User: What surface does this nanobody cover on its target, an RxLR effector protein from Phytophthora parasitica?

Target sequence: MFSSSVSKAASKKYLRNSDIYDKMLPDNSKYLETLAVWKTQEYSIGKVERAMKKLDRDSDEITYITNGYKAFLESGNVRLK

Starting nanobody: QVQLVESGGGLVQPGGSLRLSCAASGFAFPFFTMNWYRQVPGQGLEWVTSISKYGTTEYADSVKGRFTVSRDNPKSTVSLQMNSLKPEDTGVYYCMARLPRNKGYYHWGQGTQVTVSS

Expert: It covers two helical stretches and nearby loops. The target's L25, P26 and Y64 form a hydrophobic patch, flanked by acidic D22, D58, D60 and E61, with N28 and K81 at one edge. Numbering is sequential along each chain rather than following an antibody scheme. Every structure and outcome here is computed, and none is measured.

User: The binder's F31, in CDR1, rests against the target's L25, D60, E61 and Y64. How does F to I at position 31 stack up against the starting sequence?

Expert: Roughly level in predicted binding. Isoleucine loses Y64 but keeps the rest, and the binder's K53 settles against the target's D60. A smaller hydrophobic group apparently suffices. F31 stays.

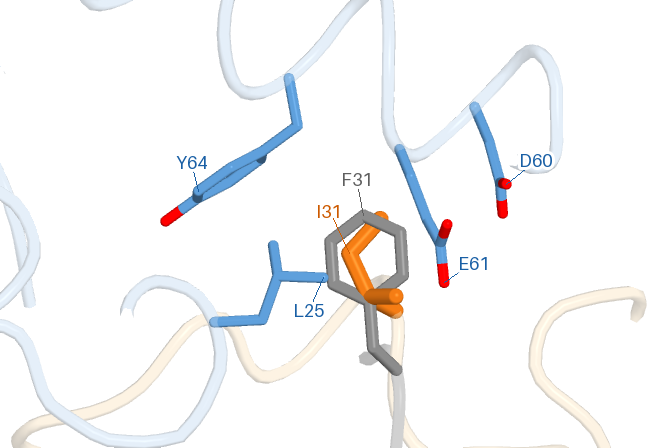
F to I at position 31, with the old side chain gray, the new one orange, and target L25, D60, E61 and Y64 blue. Dashes in these pictures mark polar contacts in a single prediction; the text counts only contacts that most of the models share.

User: The binder's A28, in CDR1, touches the target's L25 and Y64 and hydrogen-bonds to L25, backbone to backbone. Up, down or flat after A to V at position 28?

Expert: Predicted binding is far down. Valine keeps those contacts and the binder's L99 gains the target's P26, but the binder's G26 and framework P74 lose their hydrogen bonds to the target's K81. The extra bulk probably shifts the loop.

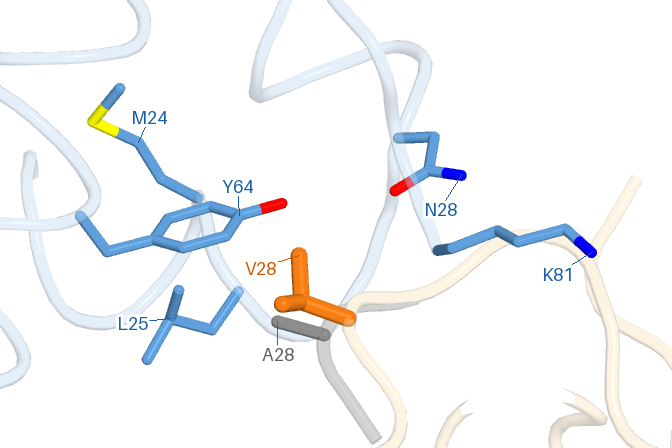
A to V at position 28, near target L25, Y64 and K81.

User: The binder's P30, in CDR1, has no lasting target contact. Does P to Q at position 30 push affinity up or down?

Expert: Up, by prediction. Glutamine only grazes the target's Y64, which explains little, though replacing proline may relax the loop. This variant becomes the parent sequence.

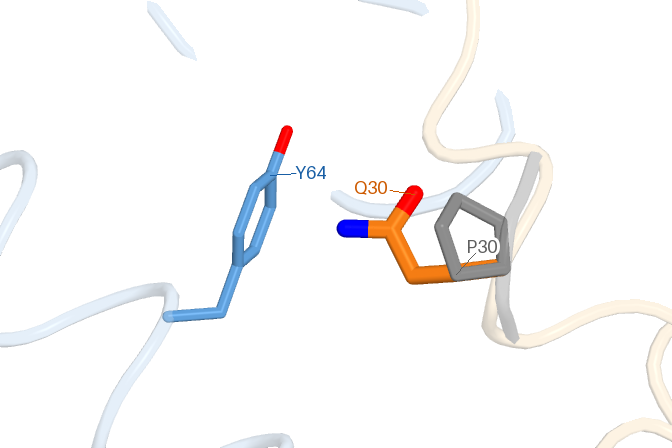
P to Q at position 30, near target Y64.

User: The binder's P100, in CDR3, has no lasting contact either. Your verdict on P to S at position 100: tighter, looser or the same?

Expert: Tighter, as modelled. Serine also stays off the target, so any benefit is presumably indirect, perhaps through a more pliable CDR3. The parent sequence now carries Q30 and S100.

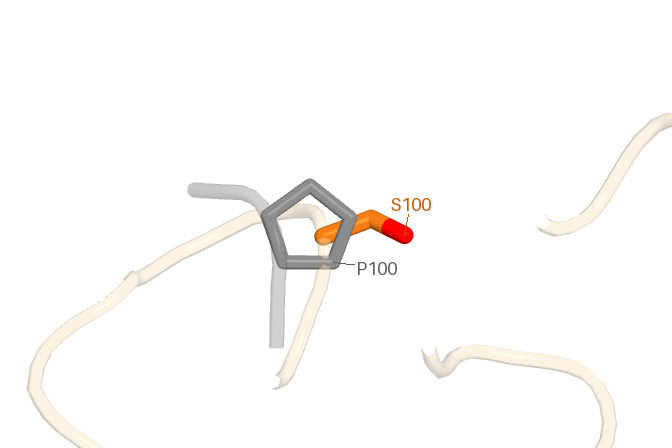
P to S at position 100, with no target residue close enough to draw.

User: Should A to P at position 28 go into affinity maturation, given alanine's contacts with the target's L25 and Y64?

Expert: No; it is predicted to undermine binding severely, and no reliable pose emerges. Proline lacks an amide hydrogen and restricts the backbone, which likely disrupts the pairing with L25.

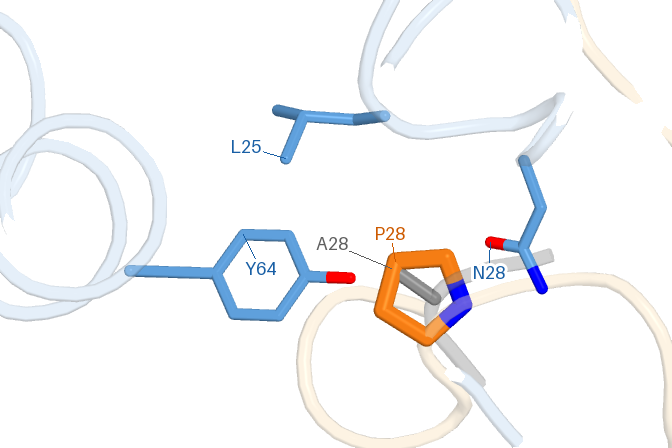
A to P at position 28, near target L25, N28 and Y64.

User: With that same alanine against the target's L25 and Y64, how does A to M at position 28 compare with the parent sequence?

Expert: Far behind in predicted binding. Methionine keeps alanine's contacts and reaches the target's Y31, but a salt bridge the parent sequence makes between binder R101 and target E61 disappears. Fitting the longer chain may displace the binder.

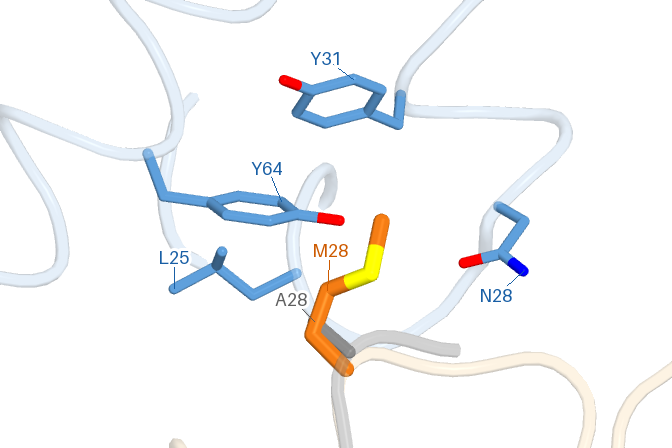
A to M at position 28, near target L25, Y31 and Y64.

User: The binder's F31 ring meets the target's L25, D60, E61 and Y64. Up, down or flat after F to Y at position 31?

Expert: Sharply down in the prediction, with no dependable placement of the binder. The added hydroxyl may lack room or be costly to bury.

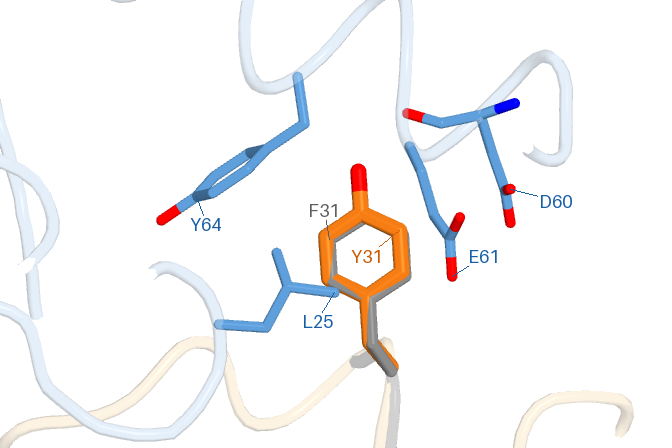
F to Y at position 31, overlaid on the parent's pose, with target L25, D60, E61 and Y64.

User: The binder's Y105, in CDR3, lies across the target's D22, K23 and P26. Which way does Y to N at position 105 push affinity?

Expert: Down, as computed. Asparagine holds none of those contacts. The binder's R101 also loses the target's R57 and E61, and its N102 loses a hydrogen bond to the target's D22. The ring probably steadies CDR3.

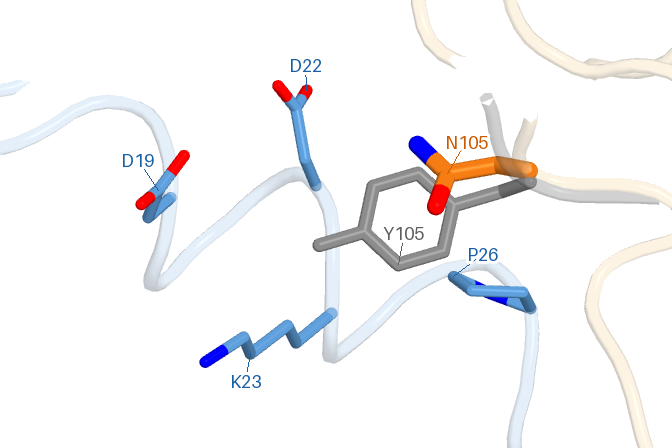
Y to N at position 105, near target D22, K23 and P26.

User: The binder's Q30 grazes the target's Y64. Tighter, looser or the same with Q to T at position 30?

Expert: Looser, the prediction says. Threonine makes no lasting contact. It may be too short, though losing so faint a touch is a thin explanation.

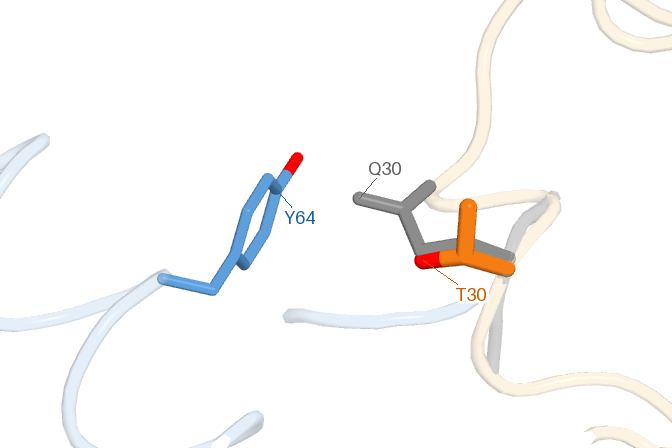
Q to T at position 30, near target Y64.

User: Should Q to R at position 30 go into maturation, replacing that light touch on the target's Y64?

Expert: No; it is expected to weaken binding. Arginine brushes the target's D60, while the binder's K53 loses its salt bridge to that residue. The positive charges may compete.

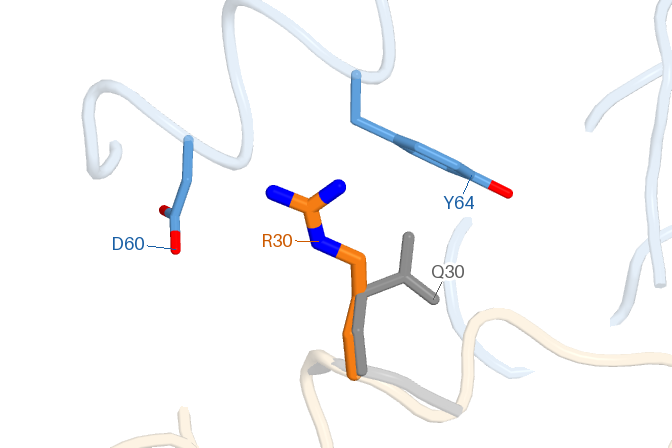
Q to R at position 30, near target D60 and Y64.

User: How does F to S at position 31, replacing the ring against the target's L25, D60, E61 and Y64, stack up?

Expert: Far behind the parent sequence in predicted binding, with no trustworthy pose. Small, polar serine likely leaves uncovered the hydrophobic surface that phenylalanine or isoleucine buries.

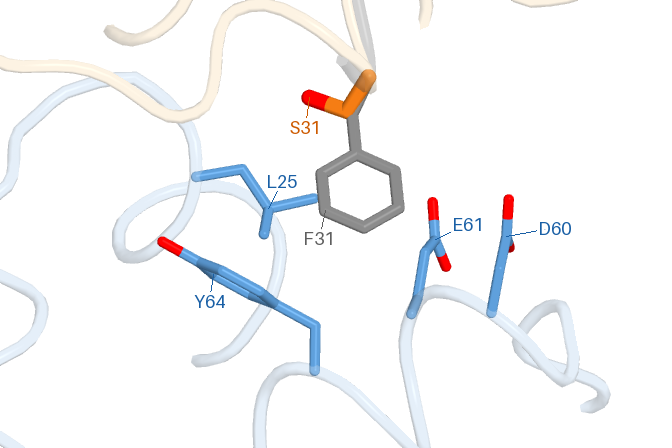
F to S at position 31, overlaid on the parent's pose, with target L25, D60, E61 and Y64.

User: The binder's G26, in CDR1, hydrogen-bonds to the backbones of the target's N28 and K81. Up, down or flat after G to V at position 26?

Expert: Predicted binding is far down, and the complex is uncertain. Those bonds may depend on a close approach or backbone angles that branched valine cannot manage.

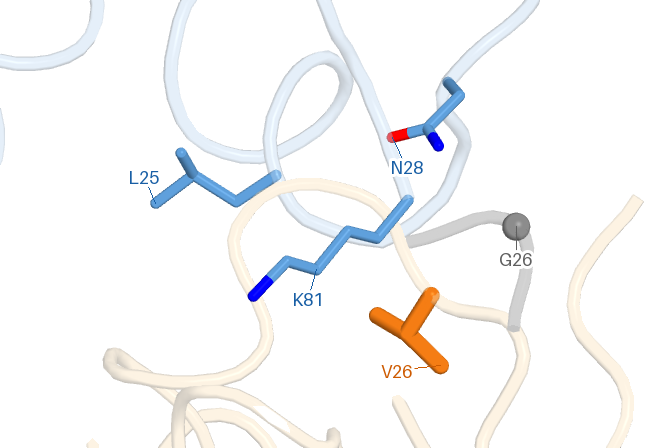
G to V at position 26, overlaid on the parent's pose, with target L25, N28 and K81.

User: The binder's K103, in CDR3, has no persistent target contact. What is your opinion of K to S at position 103?

Expert: Predicted affinity moves in neither direction, it seems. Serine makes no lasting contact either, suggesting this side chain faces solvent. K103 stays.

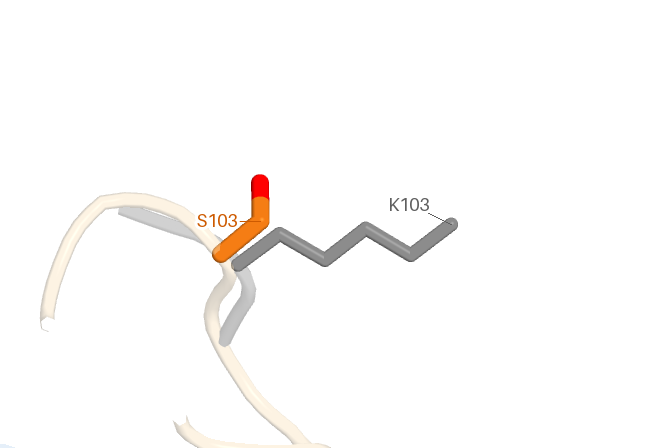
K to S at position 103, with no target residue close enough to draw.

User: Your verdict on A to F at position 28, where alanine sits against the target's L25 and Y64?

Expert: Much looser by prediction, without a credible pose. Together with valine, proline and methionine, this suggests a space that fits little beyond a methyl group.

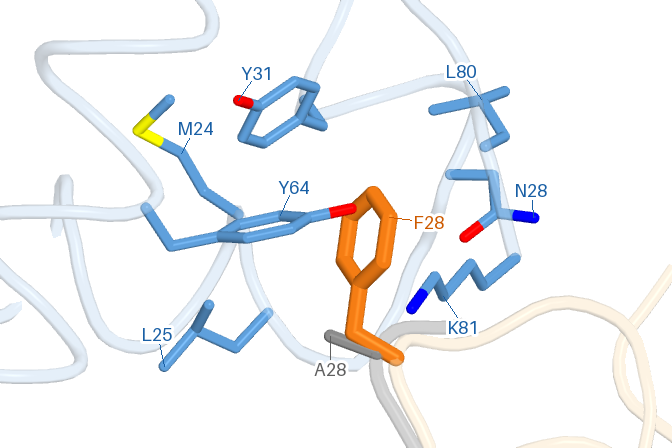
A to F at position 28, near target L25, Y31, Y64 and K81.

User: Does F to W at position 31, the site touching the target's L25, D60, E61 and Y64, belong in maturation?

Expert: No; predicted binding falls steeply and the binder's placement is unresolved. The site seems to need a hydrophobic group no larger than phenylalanine.

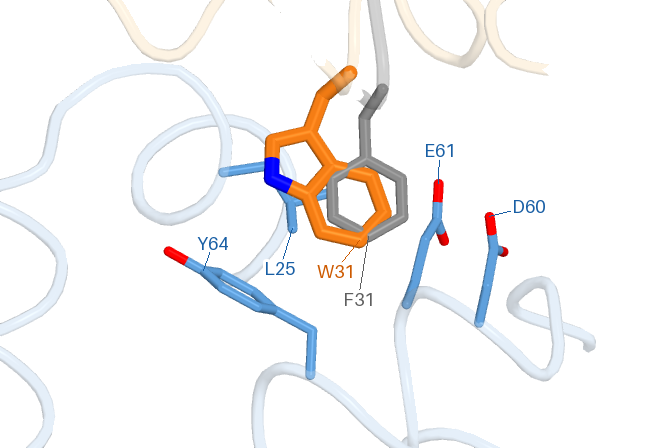
F to W at position 31, near target L25, D60, E61 and Y64.

User: The binder's F32, in CDR1, covers the target's L25 and P26. How does F to H at position 32 compare with the parent sequence?

Expert: Far behind in modelled binding, with no convincing complex. Histidine's smaller, polar ring is probably a poor partner for these nonpolar residues.

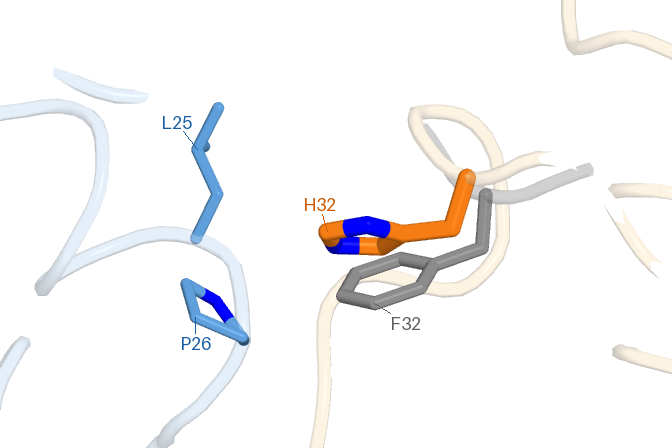
F to H at position 32, near target L25 and P26.

User: Up, down or flat after Y to A at position 105, removing the ring from the target's D22, K23 and P26?

Expert: Down, as predicted. Alanine has no lasting contact, and the interface rearranges. The binder's K53, Y54 and S76 gain the target's E61, D58 and K81, respectively, while its P74, L99 and R101 lose K81, L25 and R57. As with asparagine, the ring's support seems to be missed.

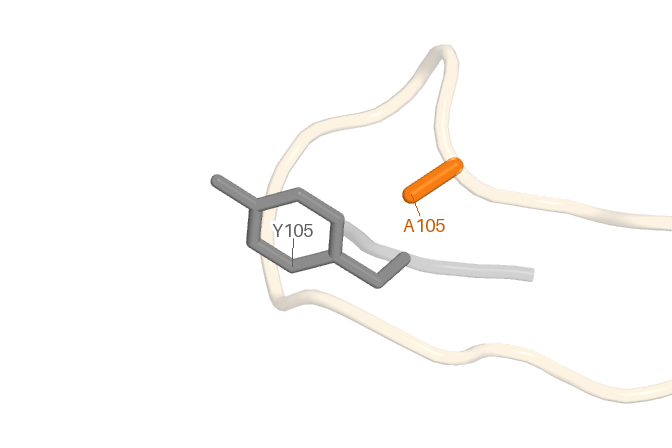
Y to A at position 105, with the parent overlaid on the new pose and no target residue close enough to draw.

User: The binder's Y54, in CDR2, skims the target's D58 and D60. Does Y to K at position 54 push affinity up or down?

Expert: Neither, in the prediction. Despite the acids nearby, lysine finds no stable partner and probably remains solvated. Y54 stays.

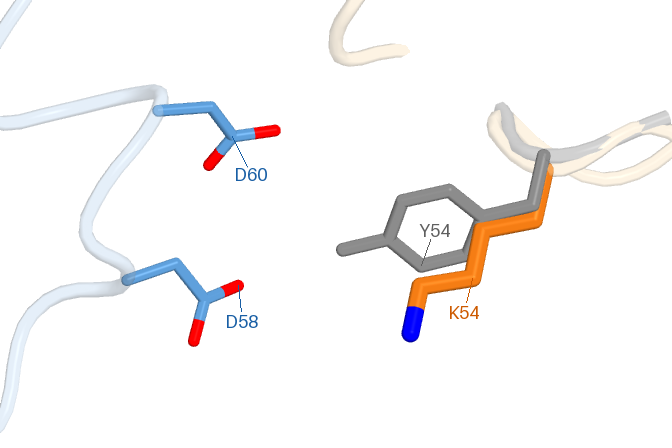
Y to K at position 54, near target D58 and D60.

User: The binder's F27, in CDR1, leans on the target's P26. Tighter, looser or the same with F to T at position 27?

Expert: Much looser, as computed. Threonine still touches P26 and adds a hydrogen bond to its backbone. However, the binder's F32 and L99 lose the target's L25, and its R101 loses the salt bridge to the target's E61. The ring likely helps organize the surrounding loops.

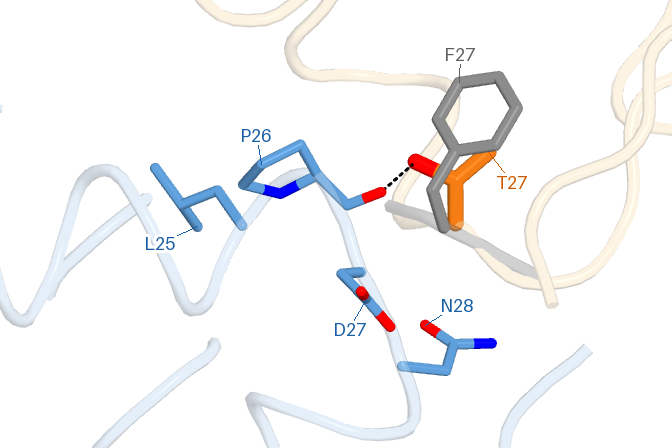
F to T at position 27, near target L25, P26, D27 and N28.

User: Which design comes out best overall?

Expert: The one with P to Q at position 30 and P to S at position 100. Its predicted binding is far better than the starting sequence's, and its interface is modelled with confidence.

Final sequence: QVQLVESGGGLVQPGGSLRLSCAASGFAFQFFTMNWYRQVPGQGLEWVTSISKYGTTEYADSVKGRFTVSRDNPKSTVSLQMNSLKPEDTGVYYCMARLSRNKGYYHWGQGTQVTVSS

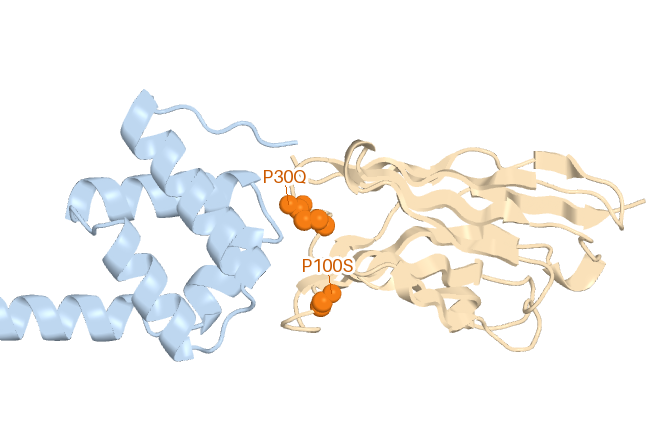
The whole final complex, with the target pale blue, the binder pale orange and the substituted side chains as orange spheres.

User: What does this target want from a binder?

Expert: The predictions favor a snug hydrophobic cover over the target's L25, P26 and Y64. On the binder, that means phenylalanine at 27 and 32, phenylalanine or isoleucine at 31, and tyrosine at 105, with L99 and H107 alongside. They favor keeping G26 and A28 small, so the backbones can pair.

Around that core, the binder's K53 forms salt bridges with the target's D58 and D60, its R101 with D58 and E61, and its N102 hydrogen-bonds to D22, though no substitution tests these directly. Glutamine at 30 and serine at 100 are preferred to proline, while 54 and 103 tolerate the substitutions tried.

The predictions argue against bulk at 26 or 28, proline at 28, polar or oversized replacements in the hydrophobic core, and losing the ring at 105. Extra positive charge near the target's acids brings no predicted gain at 30 or 54.